The target is ribosomal protein L7Ae from Lachnospiraceae: MIDPIFSMLGLAQKAGRIASGEFSVEKAVKERKAYLVIIAEDASDNTKKHFTDMCNYRNIPYRIHGESSDLGPCLGKAFRMTVAVCDAGFAKSIIDKIDRFCTARRNLNGEN

The starting binder is a nanobody, numbered sequentially along its chain: QWQLVESGGGLVQAGGSLRLSCTASGFTVSNHDMGWYRQTAGNEREWVALILIDGGTIYADSVKGRFTISRDNAKNTVYLQMNSLKPEDTAVYYCTAYDDSSGGEGDDYWGQGTPVTVSS

Predicted structure:
Amino acid sequence: MIDPIFSMLGLAQKAGRIASGEFSVEKAVKERKAYLVIIAEDASDNTKKHFTDMCNYRNIPYRIHGESSDLGPCLGKAFRMTVAVCDAGFAKSIIDKIDRFCTARRNLNGEN
Amino acid sequence: QWQLVESGGGLVQAGGSLRLSCTASGFTVSNHDMGWYRQTAGNEREWVALILIDGGTIYADSVKGRFTISRDNAKNTVYLQMNSLKPEDTAVYYCTAYDDSSGGEGDDYWGQGTPVTVSS
């Protein structure tokens, strides 16, 4: 089943608005081309810290969402630990979808 | 079988307007993310616009403020209204539909394209 968030990443990739892989994402962030960074949930603590620190320093939104084995295939790769969304419109839509997903999970987990 | 048929392309002078249509059969346009791409000779296809299932729209920077994507669900048709056309908008325009419902791997469906020529 396709998570709508991964479908949107696929559309952004086809539109030429994705950088993926740690080197390409770091370059996109430093060049101010990234509007959102997505970090896989299964990324190491060191990788998470590296990219979250880099994004926080530059006031670039980030989200920790999805497994590397989910992020990769929607971009035509086996797996990916990090993804940069390089378009403001795609980034806004993806952030909104991730945040709605997280709200839904909190509601399920918070029920007693 | 999913099909997309584009129409409305042609020759227009710079500063003019053109409205492209993409009529779908075999599926309902409001159930899928749909878009427009364009291609010039010797180059890769360039994304132009996207309309999402929820009605949200996204545009490439090169067309923002000049192009508008919309859909008419009763006619099962997606439109691209192109205003203030420039010679660099000259390309073959393709309508696309994204189907990720049939196994999670997502397929692209494309029309045959409609050529647009903007003369200066």
């Amino acid at each position: 089943m396709i998570d709508p968030i991964f479908s949107m990443l696929g559309l952004a990739q086809k539109a030429g608005r994705i950088a993926s892989g740690e080197f390409s994402v770091e370059k996109a962030v430093k060049e101010r081309k990234a509007y959102l960074v997505i970090i896989a949930e299964d990324a190491s603590d060191n990788t998470k810290k590296h990219f979250t620190d880099m994004c926080n320093y530059r006031n670039i939104p980030y989200r920790i969402h999805g497994e590397s084995s989910d992020l990769g295939p929607c971009l035509g790769k086996a797996f990916r630990m990090t993804v940069a969304v390089c378009d403001a419109g795609f980034a806004k839509s993806i952030i909104d979808k991730i945040d709605r997903f997280c709200t839904a999970r909190r509601n399920l987990n918070g029920e007693n | 079988q999913w099909q997309l048929v584009e129409s409305g392309g042609g020759l227009v002078q710079a500063g003019g307007s053109l409205r492209l249509s993409c009529t779908a059969s075999g599926f309902t346009v409001s159930n899928h993310d749909m878009g427009w791409y364009r291609q010039t000779a010797g180059n890769e296809r360039e994304w132009v616009a996207l309309i999402l299932i929820d009605g949200g729209t996204i545009y490439a920077d090169s067309v923002k403020g000049r192009f508008t994507i919309s859909r008419d669900n009763a006619k099962n048709t997606v439109y691209l209204q192109m205003n203030s056309l420039k010679p660099e908008d000259t390309a073959v325009y393709y309508c696309t539909a994204y189907d990720d419902s049939s196994g999670g791997e997502g397929d692209d469906y494309w029309g045959q394209g409609t050529p647009v020529t903007v003369s200066s």

All structures and binding effects here are computational predictions, not experimental measurements.

## Mutant 1: I58Y

With I58Y, predicted affinity declines steeply from that of the template, meaning the best design so far, which for now is the starting nanobody. The binder's Ile58, in CDR2, rests against Gly89 and Phe90 on a target helix. With tyrosine there, the binder cannot be placed reliably, so new contacts are unknown. The ring may be too bulky for this spot.

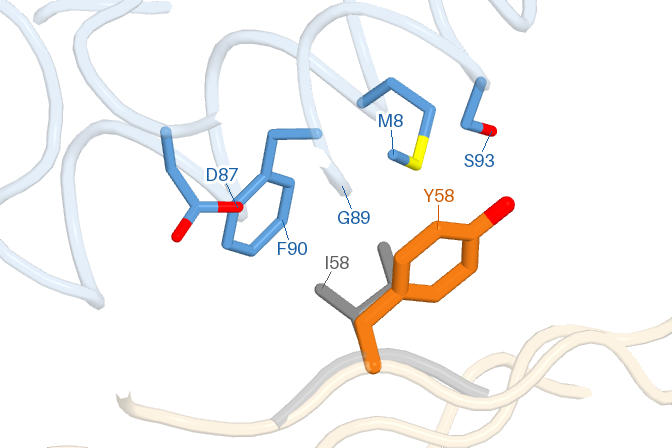
I58Y overlaid on the template's pose, with the old side chain gray, the new one orange, and target residues including Gly89 and Phe90 blue. Throughout, dashed lines are the polar contacts of just the one model drawn; the discussion ignores those that don't recur across predictions.

## Mutant 2: D33V + D100Q

The modelled interface of D33V + D100Q is likely far worse than the template's. In the template, Asp33 of CDR1 lies against target Leu11, and Asp100 of CDR3 against target Ile2. The mutant has no dependable bound structure, and either swap could be responsible.

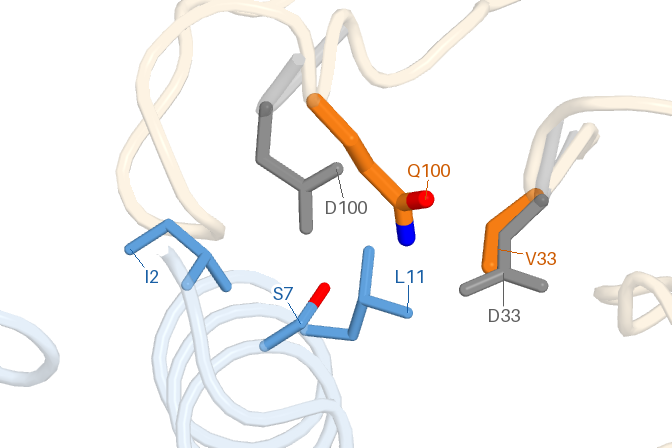
D33V + D100Q on the template's pose, beside target Ile2, Ser7 and Leu11.

## Mutant 3: I58M + D100Y

I58M + D100Y versus the template gives the template a large advantage in predicted binding. The swaps replace side chains that meet target Gly89, Phe90 and Ile2, and the binding mode becomes uncertain. Methionine is hydrophobic but more flexible than isoleucine, while tyrosine adds bulk; their effects cannot be separated here.

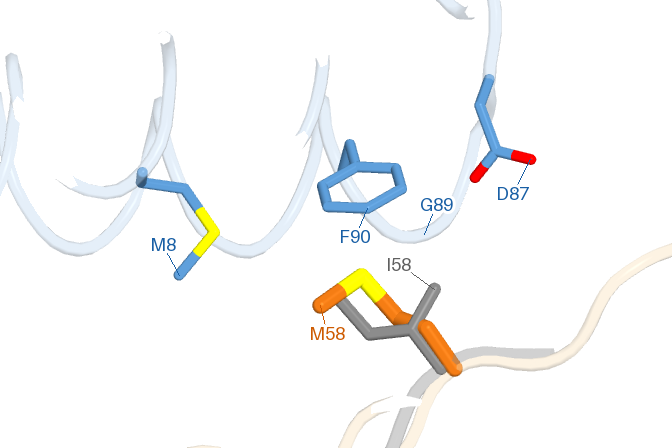
I58M with target Met8, Asp87, Gly89 and Phe90.

## Mutant 4: Y98F + D108N

Expected affinity for Y98F + D108N falls far below the template's. In the template's CDR3, Tyr98 leans on target Leu11 and Lys14, and Asp108 forms a salt bridge with that lysine. The swaps nearly preserve shape but remove a hydroxyl and a charge, and no convincing complex results. The loss of charge is a plausible cause, though it is not tested alone.

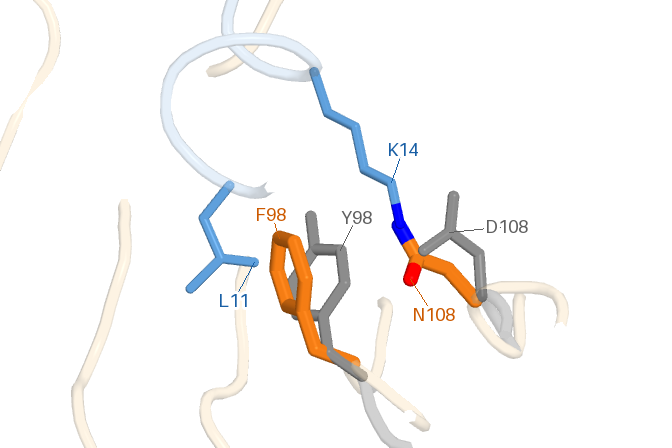
Y98F + D108N on the template's pose, near target Leu11 and Lys14.

## Mutant 5: I58N + Y98M

For I58N + Y98M, the computed interface is likely much poorer than the template's. Asparagine puts a polar amide where the binder meets target Gly89 and Phe90, and methionine replaces the ring covering target Leu11 and Lys14. Both could weaken nonpolar packing, but the mutant's placement is too doubtful to tell.

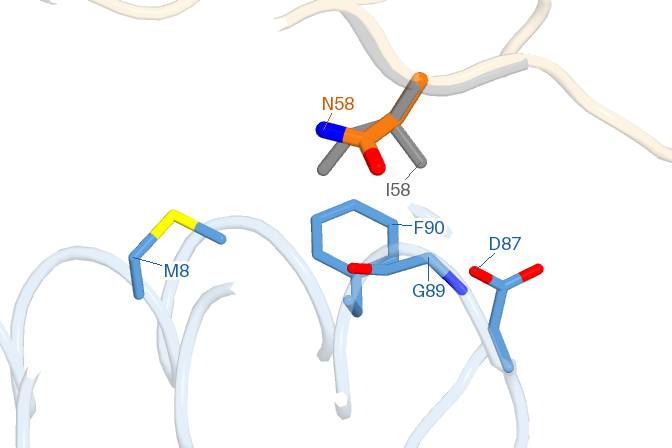
I58N superimposed on the template's pose, near target Gly89 and Phe90.

## Mutant 6: D33G

Between D33G and the template, predicted binding strongly favors the template. Glycine removes the CDR1 side chain that touches target Leu11, and the binder no longer settles into a clear position. This single swap shows that Asp33 matters, perhaps for the shape of its loop as well as for the contact.

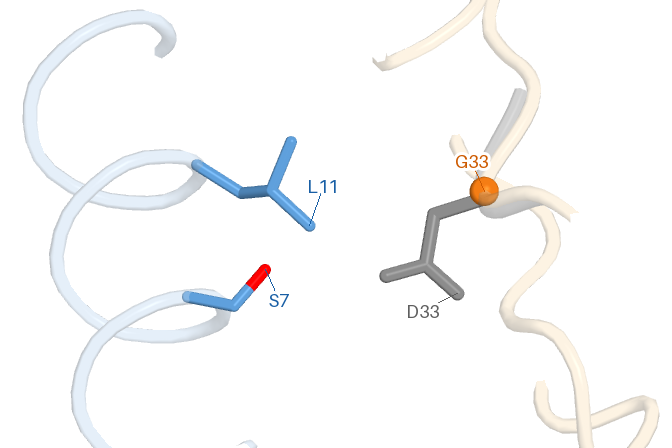
D33G on the template's pose, with target Ser7 and Leu11.

## Mutant 7: L52S + E105L

L52S + E105L brings a sharp decline in predicted affinity from the template. The binder's Leu52, in CDR2, nestles against target Met8, whereas its Glu105, in CDR3, has no lasting partner on the target. Trading a hydrophobic contact for a small polar serine seems the likelier cost, but the swaps come together and yield no trustworthy complex.

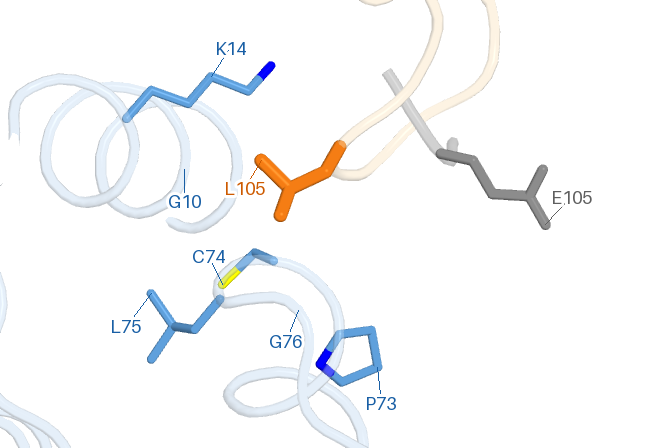
E105L overlaid on the template's pose, with target Lys14 and Pro73 through Gly76.

## Mutant 8: I58L + D100T

The modelled interface of I58L + D100T is likely better than the template's. The binder's Leu58 keeps the packing on target Gly89 and Phe90, as suits a hydrophobic side chain of the same size. Thr100 only grazes target Ile2 and Ser7, where Asp100 sat against Ile2. These contacts do not explain the gain or assign it to one swap. Both swaps enter the template.

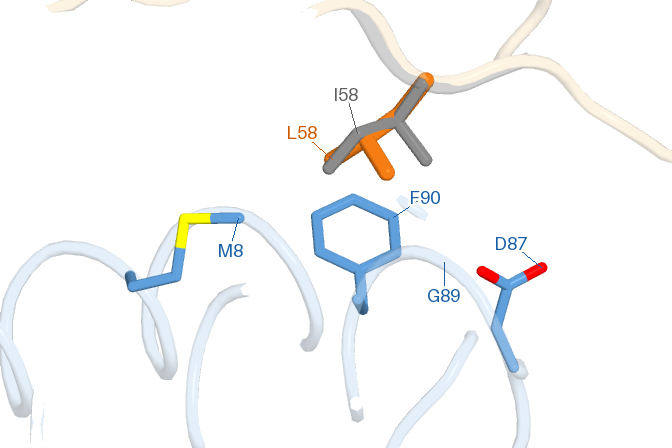
I58L among target Met8, Asp87, Gly89 and Phe90.

## Mutant 9: G106T

G106T versus the new template gives the mutant the advantage in predicted binding. In CDR3, Gly106 just brushes target Lys14, while threonine also makes light contact with target Ile2 and Ser7. The binder's Thr100 now packs against Ile2, which suggests that replacing a flexible glycine steadies the loop. G106T is carried forward.

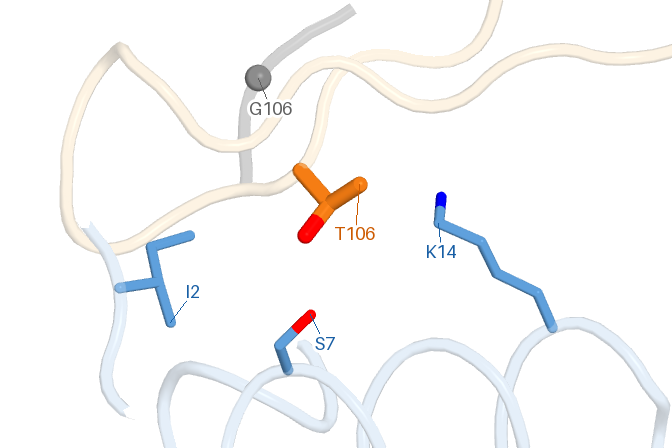
G106T with target Ile2, Ser7 and Lys14.

## Mutant 10: L58Y

With L58Y, computed affinity drops far below the template's. Leucine's fit against target Gly89 and Phe90 gives way to an unresolved binding mode, as in mutant 1. Because glycine has no side chain, the binder probably lies close to the helix backbone here, with little room for a ring.

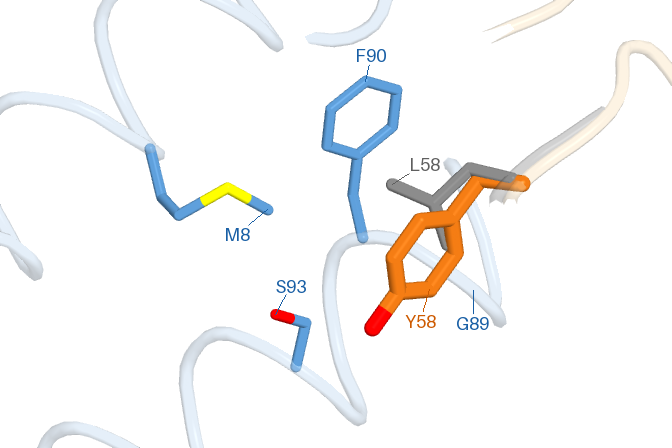
L58Y on the template's pose, near target Gly89, Phe90 and Ser93.

## Mutant 11: L58Q

The predicted interface of L58Q is likely far worse than the template's. Glutamine is close to leucine in size, yet with it in place of the side chain on target Gly89 and Phe90, no reliable complex emerges. Size alone seems insufficient: a polar amide is costly to bury against a phenyl ring.

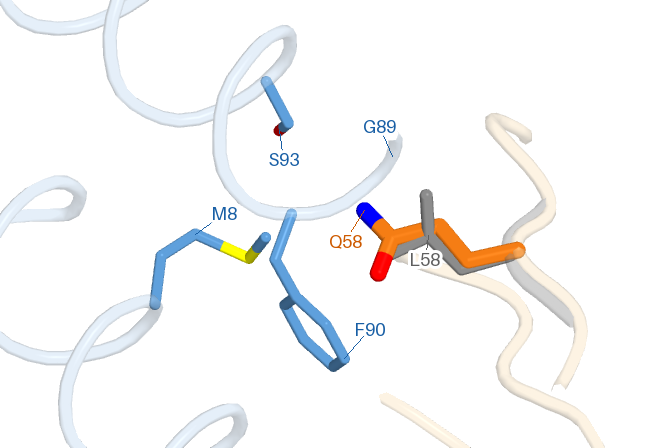
L58Q on the template's pose, beside target Met8, Gly89 and Phe90.

## Mutant 12: L50G

Set against the template, L50G is at a large disadvantage in expected binding. Leu50 of CDR2 spans target Leu11 and Phe90, joining two helical parts of the site. Glycine would presumably leave a hole in this hydrophobic center, although the mutant's own contacts cannot be established.

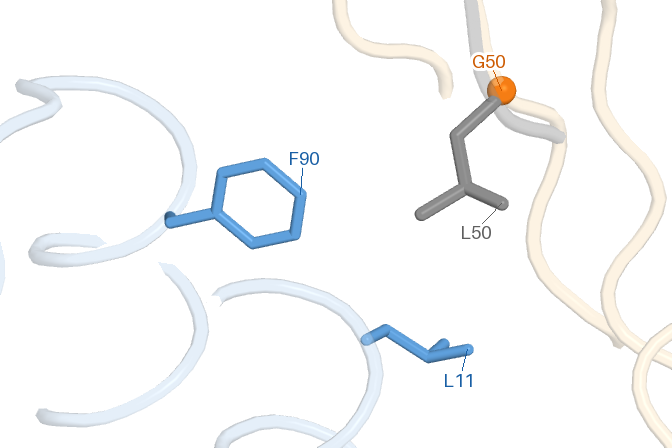
L50G superimposed on the template's pose, with target Leu11 and Phe90.

## Mutant 13: G56E + L58I

G56E + L58I improves on the template's predicted affinity. Gly56 in CDR2 makes no consistent contact, but glutamate reaches out to form a hydrogen bond with target Ser93 and a salt bridge with target Lys97. Ile58, the starting residue, covers target Gly89 and Phe90 as leucine did. In CDR3, Thr106 now packs against target Lys14, while Thr100 eases off target Ile2.

The new polar contacts are the likeliest source of the gain, though this pair does not isolate them. Both swaps join the template.

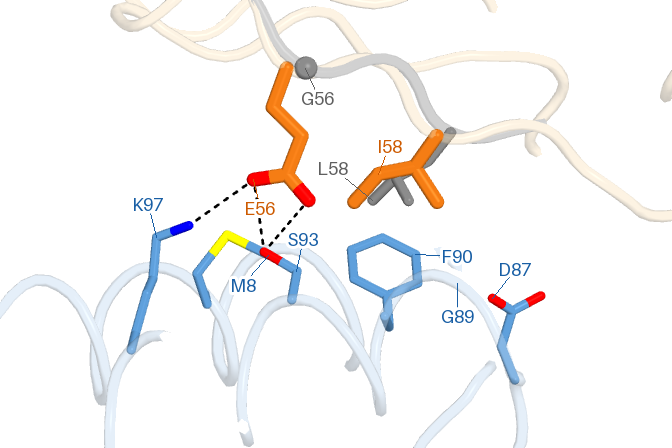
G56E + L58I with target Gly89, Phe90, Ser93 and Lys97.

## Mutant 14: D33F

For D33F, the modelled interface is likely much worse than the template's. Phenylalanine keeps aspartate's contact with target Leu11 and adds target Ser7, and the binder's Glu105 now meets target Gly76. The contacts do not account for the loss, and they show that touching more of the target need not improve a design.

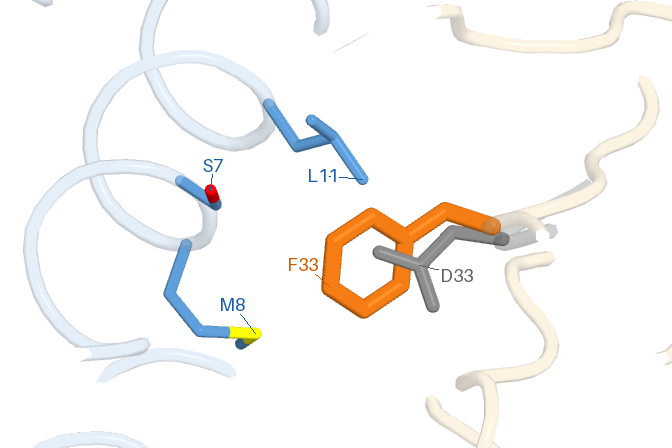
D33F with target Ser7, Met8 and Leu11.

## Mutant 15: D33Y

D33Y versus the template leaves the template far ahead in predicted binding. Tyrosine also extends the contact from target Leu11 to Ser7, and its hydroxyl offers no rescue. Since glycine and both rings fare badly, as does valine in a pair, crowding cannot be the whole story. Aspartate's short, charged side chain may have a role that the contacts do not reveal.

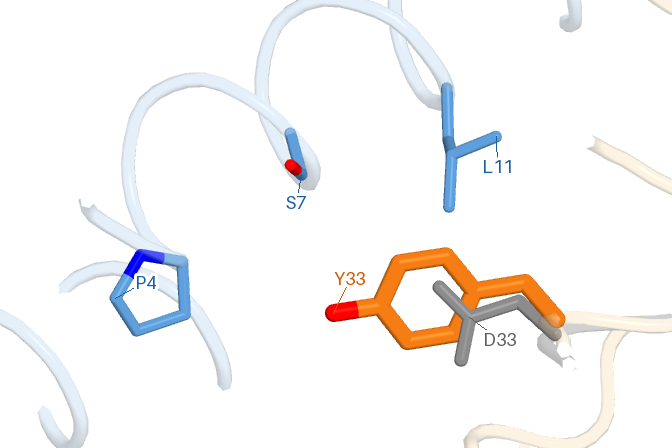
D33Y with target Pro4, Ser7 and Leu11.

## Mutant 16: T100I + T106E

Predicted affinity for T100I + T106E declines from the template's. The binder's Thr100 skims target Ile2 and Ser7, and isoleucine skims only Ser7. Its Thr106 lies against target Lys14, whereas glutamate finds no stable contact, despite a charge that could complement lysine. The lost packing may explain the decline, but either swap could contribute.

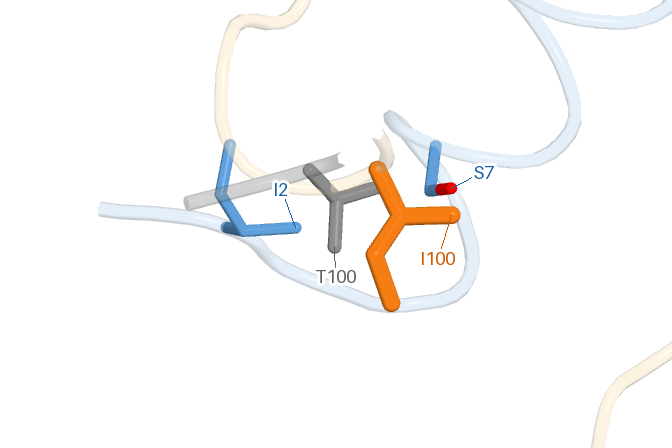
T100I beside target Ile2 and Ser7.

## Mutant 17: I58K

The computed interface of I58K is likely far poorer than the template's. Lysine brings a charge to the spot where isoleucine covers target Gly89 and Phe90, and the binder's position becomes indeterminate. This fits the inference that the patch needs a compact, nonpolar partner.

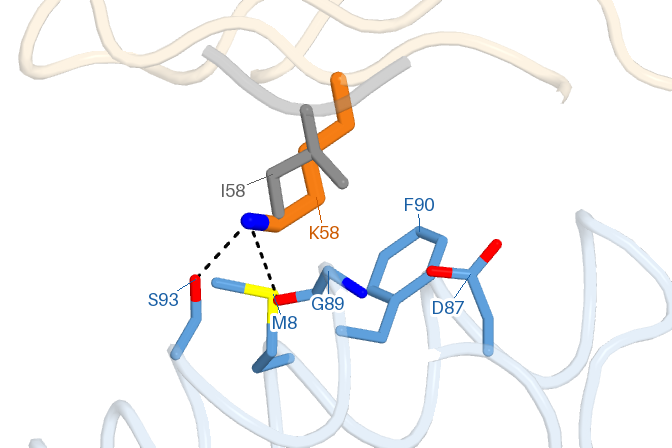
I58K among target Asp87, Gly89, Phe90 and Ser93.

## Mutant 18: I58L + D108Q

Comparing I58L + D108Q with the template, expected binding favors the template by a wide margin. The template's Ile58 sits on target Gly89 and Phe90, and its Asp108 pairs with target Lys14; the mutant has no well-defined bound arrangement. Leu58 is tolerated in earlier templates, so suspicion falls on neutralizing Asp108, which also happens in mutant 4.

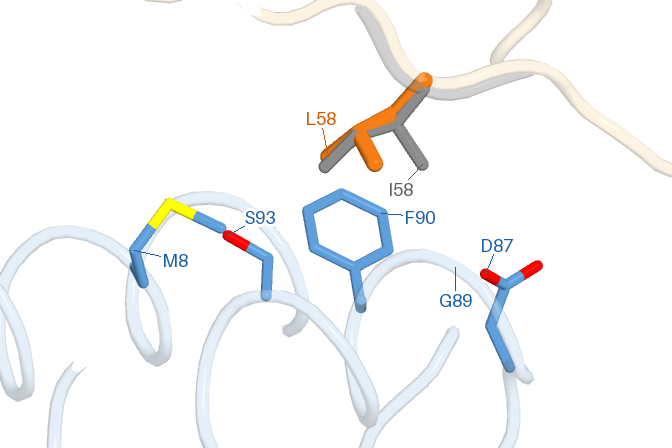
I58L overlaid on the template's pose, near target Gly89 and Phe90.

## Mutant 19: E56Q

E56Q lowers predicted affinity relative to the template. Glutamine keeps the hydrogen bond to target Ser93 but loses the salt bridge to target Lys97, and the binder's Thr106 no longer packs against target Lys14. Glutamine and glutamate are nearly the same shape, so the charge itself probably contributes.

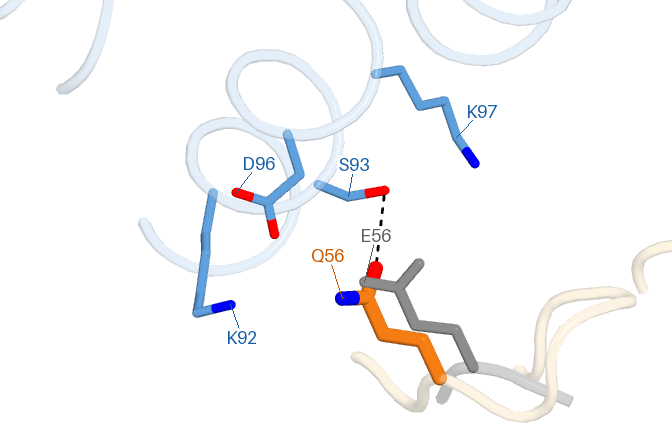
E56Q with target Lys92, Ser93, Asp96 and Lys97.

## The best design and what the target favors

Mutant 13 ranks highest in the series. It differs from the start by G56E + D100T + G106T, and has far better predicted binding and a confidently modelled interface.

Its sequence is: QWQLVESGGGLVQAGGSLRLSCTASGFTVSNHDMGWYRQTAGNEREWVALILIDGETIYADSVKGRFTISRDNAKNTVYLQMNSLKPEDTAVYYCTAYDTSSGGETDDYWGQGTPVTVSS

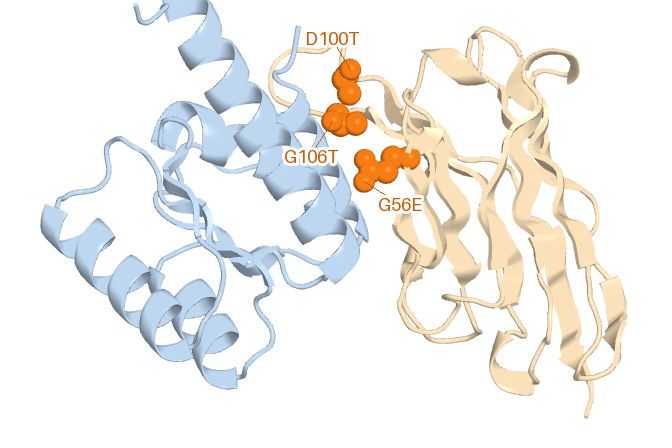
The whole final complex, with the target pale blue, the binder pale orange, and the side chains of G56E + D100T + G106T as orange spheres.

The predictions favor a binder with a closely fitted hydrophobic center. In CDR2, Leu50 covers target Leu11 and Phe90, Leu52 meets target Met8, and position 58 needs isoleucine or leucine against target Gly89 and Phe90. The binder's Tyr98 lies across target Leu11 and Lys14. Two framework residues, neither varied here, complete the surface: Trp47 rests on target Ala15 and Phe90, and Tyr37 hydrogen-bonds to the backbone of target Lys14 and Ala15.

Around that center, the predictions favor an acidic partner for each of two target lysines: Glu56 for Lys97, with a hydrogen bond to target Ser93, and Asp108 for Lys14. They also prefer threonine at binder position 106, against Lys14, and aspartate at position 33, beside target Leu11. The binder's Thr100 belongs to the best design, but its own contribution is unresolved.

The changes to avoid, on these predictions, are aromatic, polar or charged side chains at binder position 58, stripping away Leu50, replacing Asp33 and neutralizing Glu56. Paired swaps also argue, less directly, against neutralizing Asp108 or giving up Leu52 or Tyr98.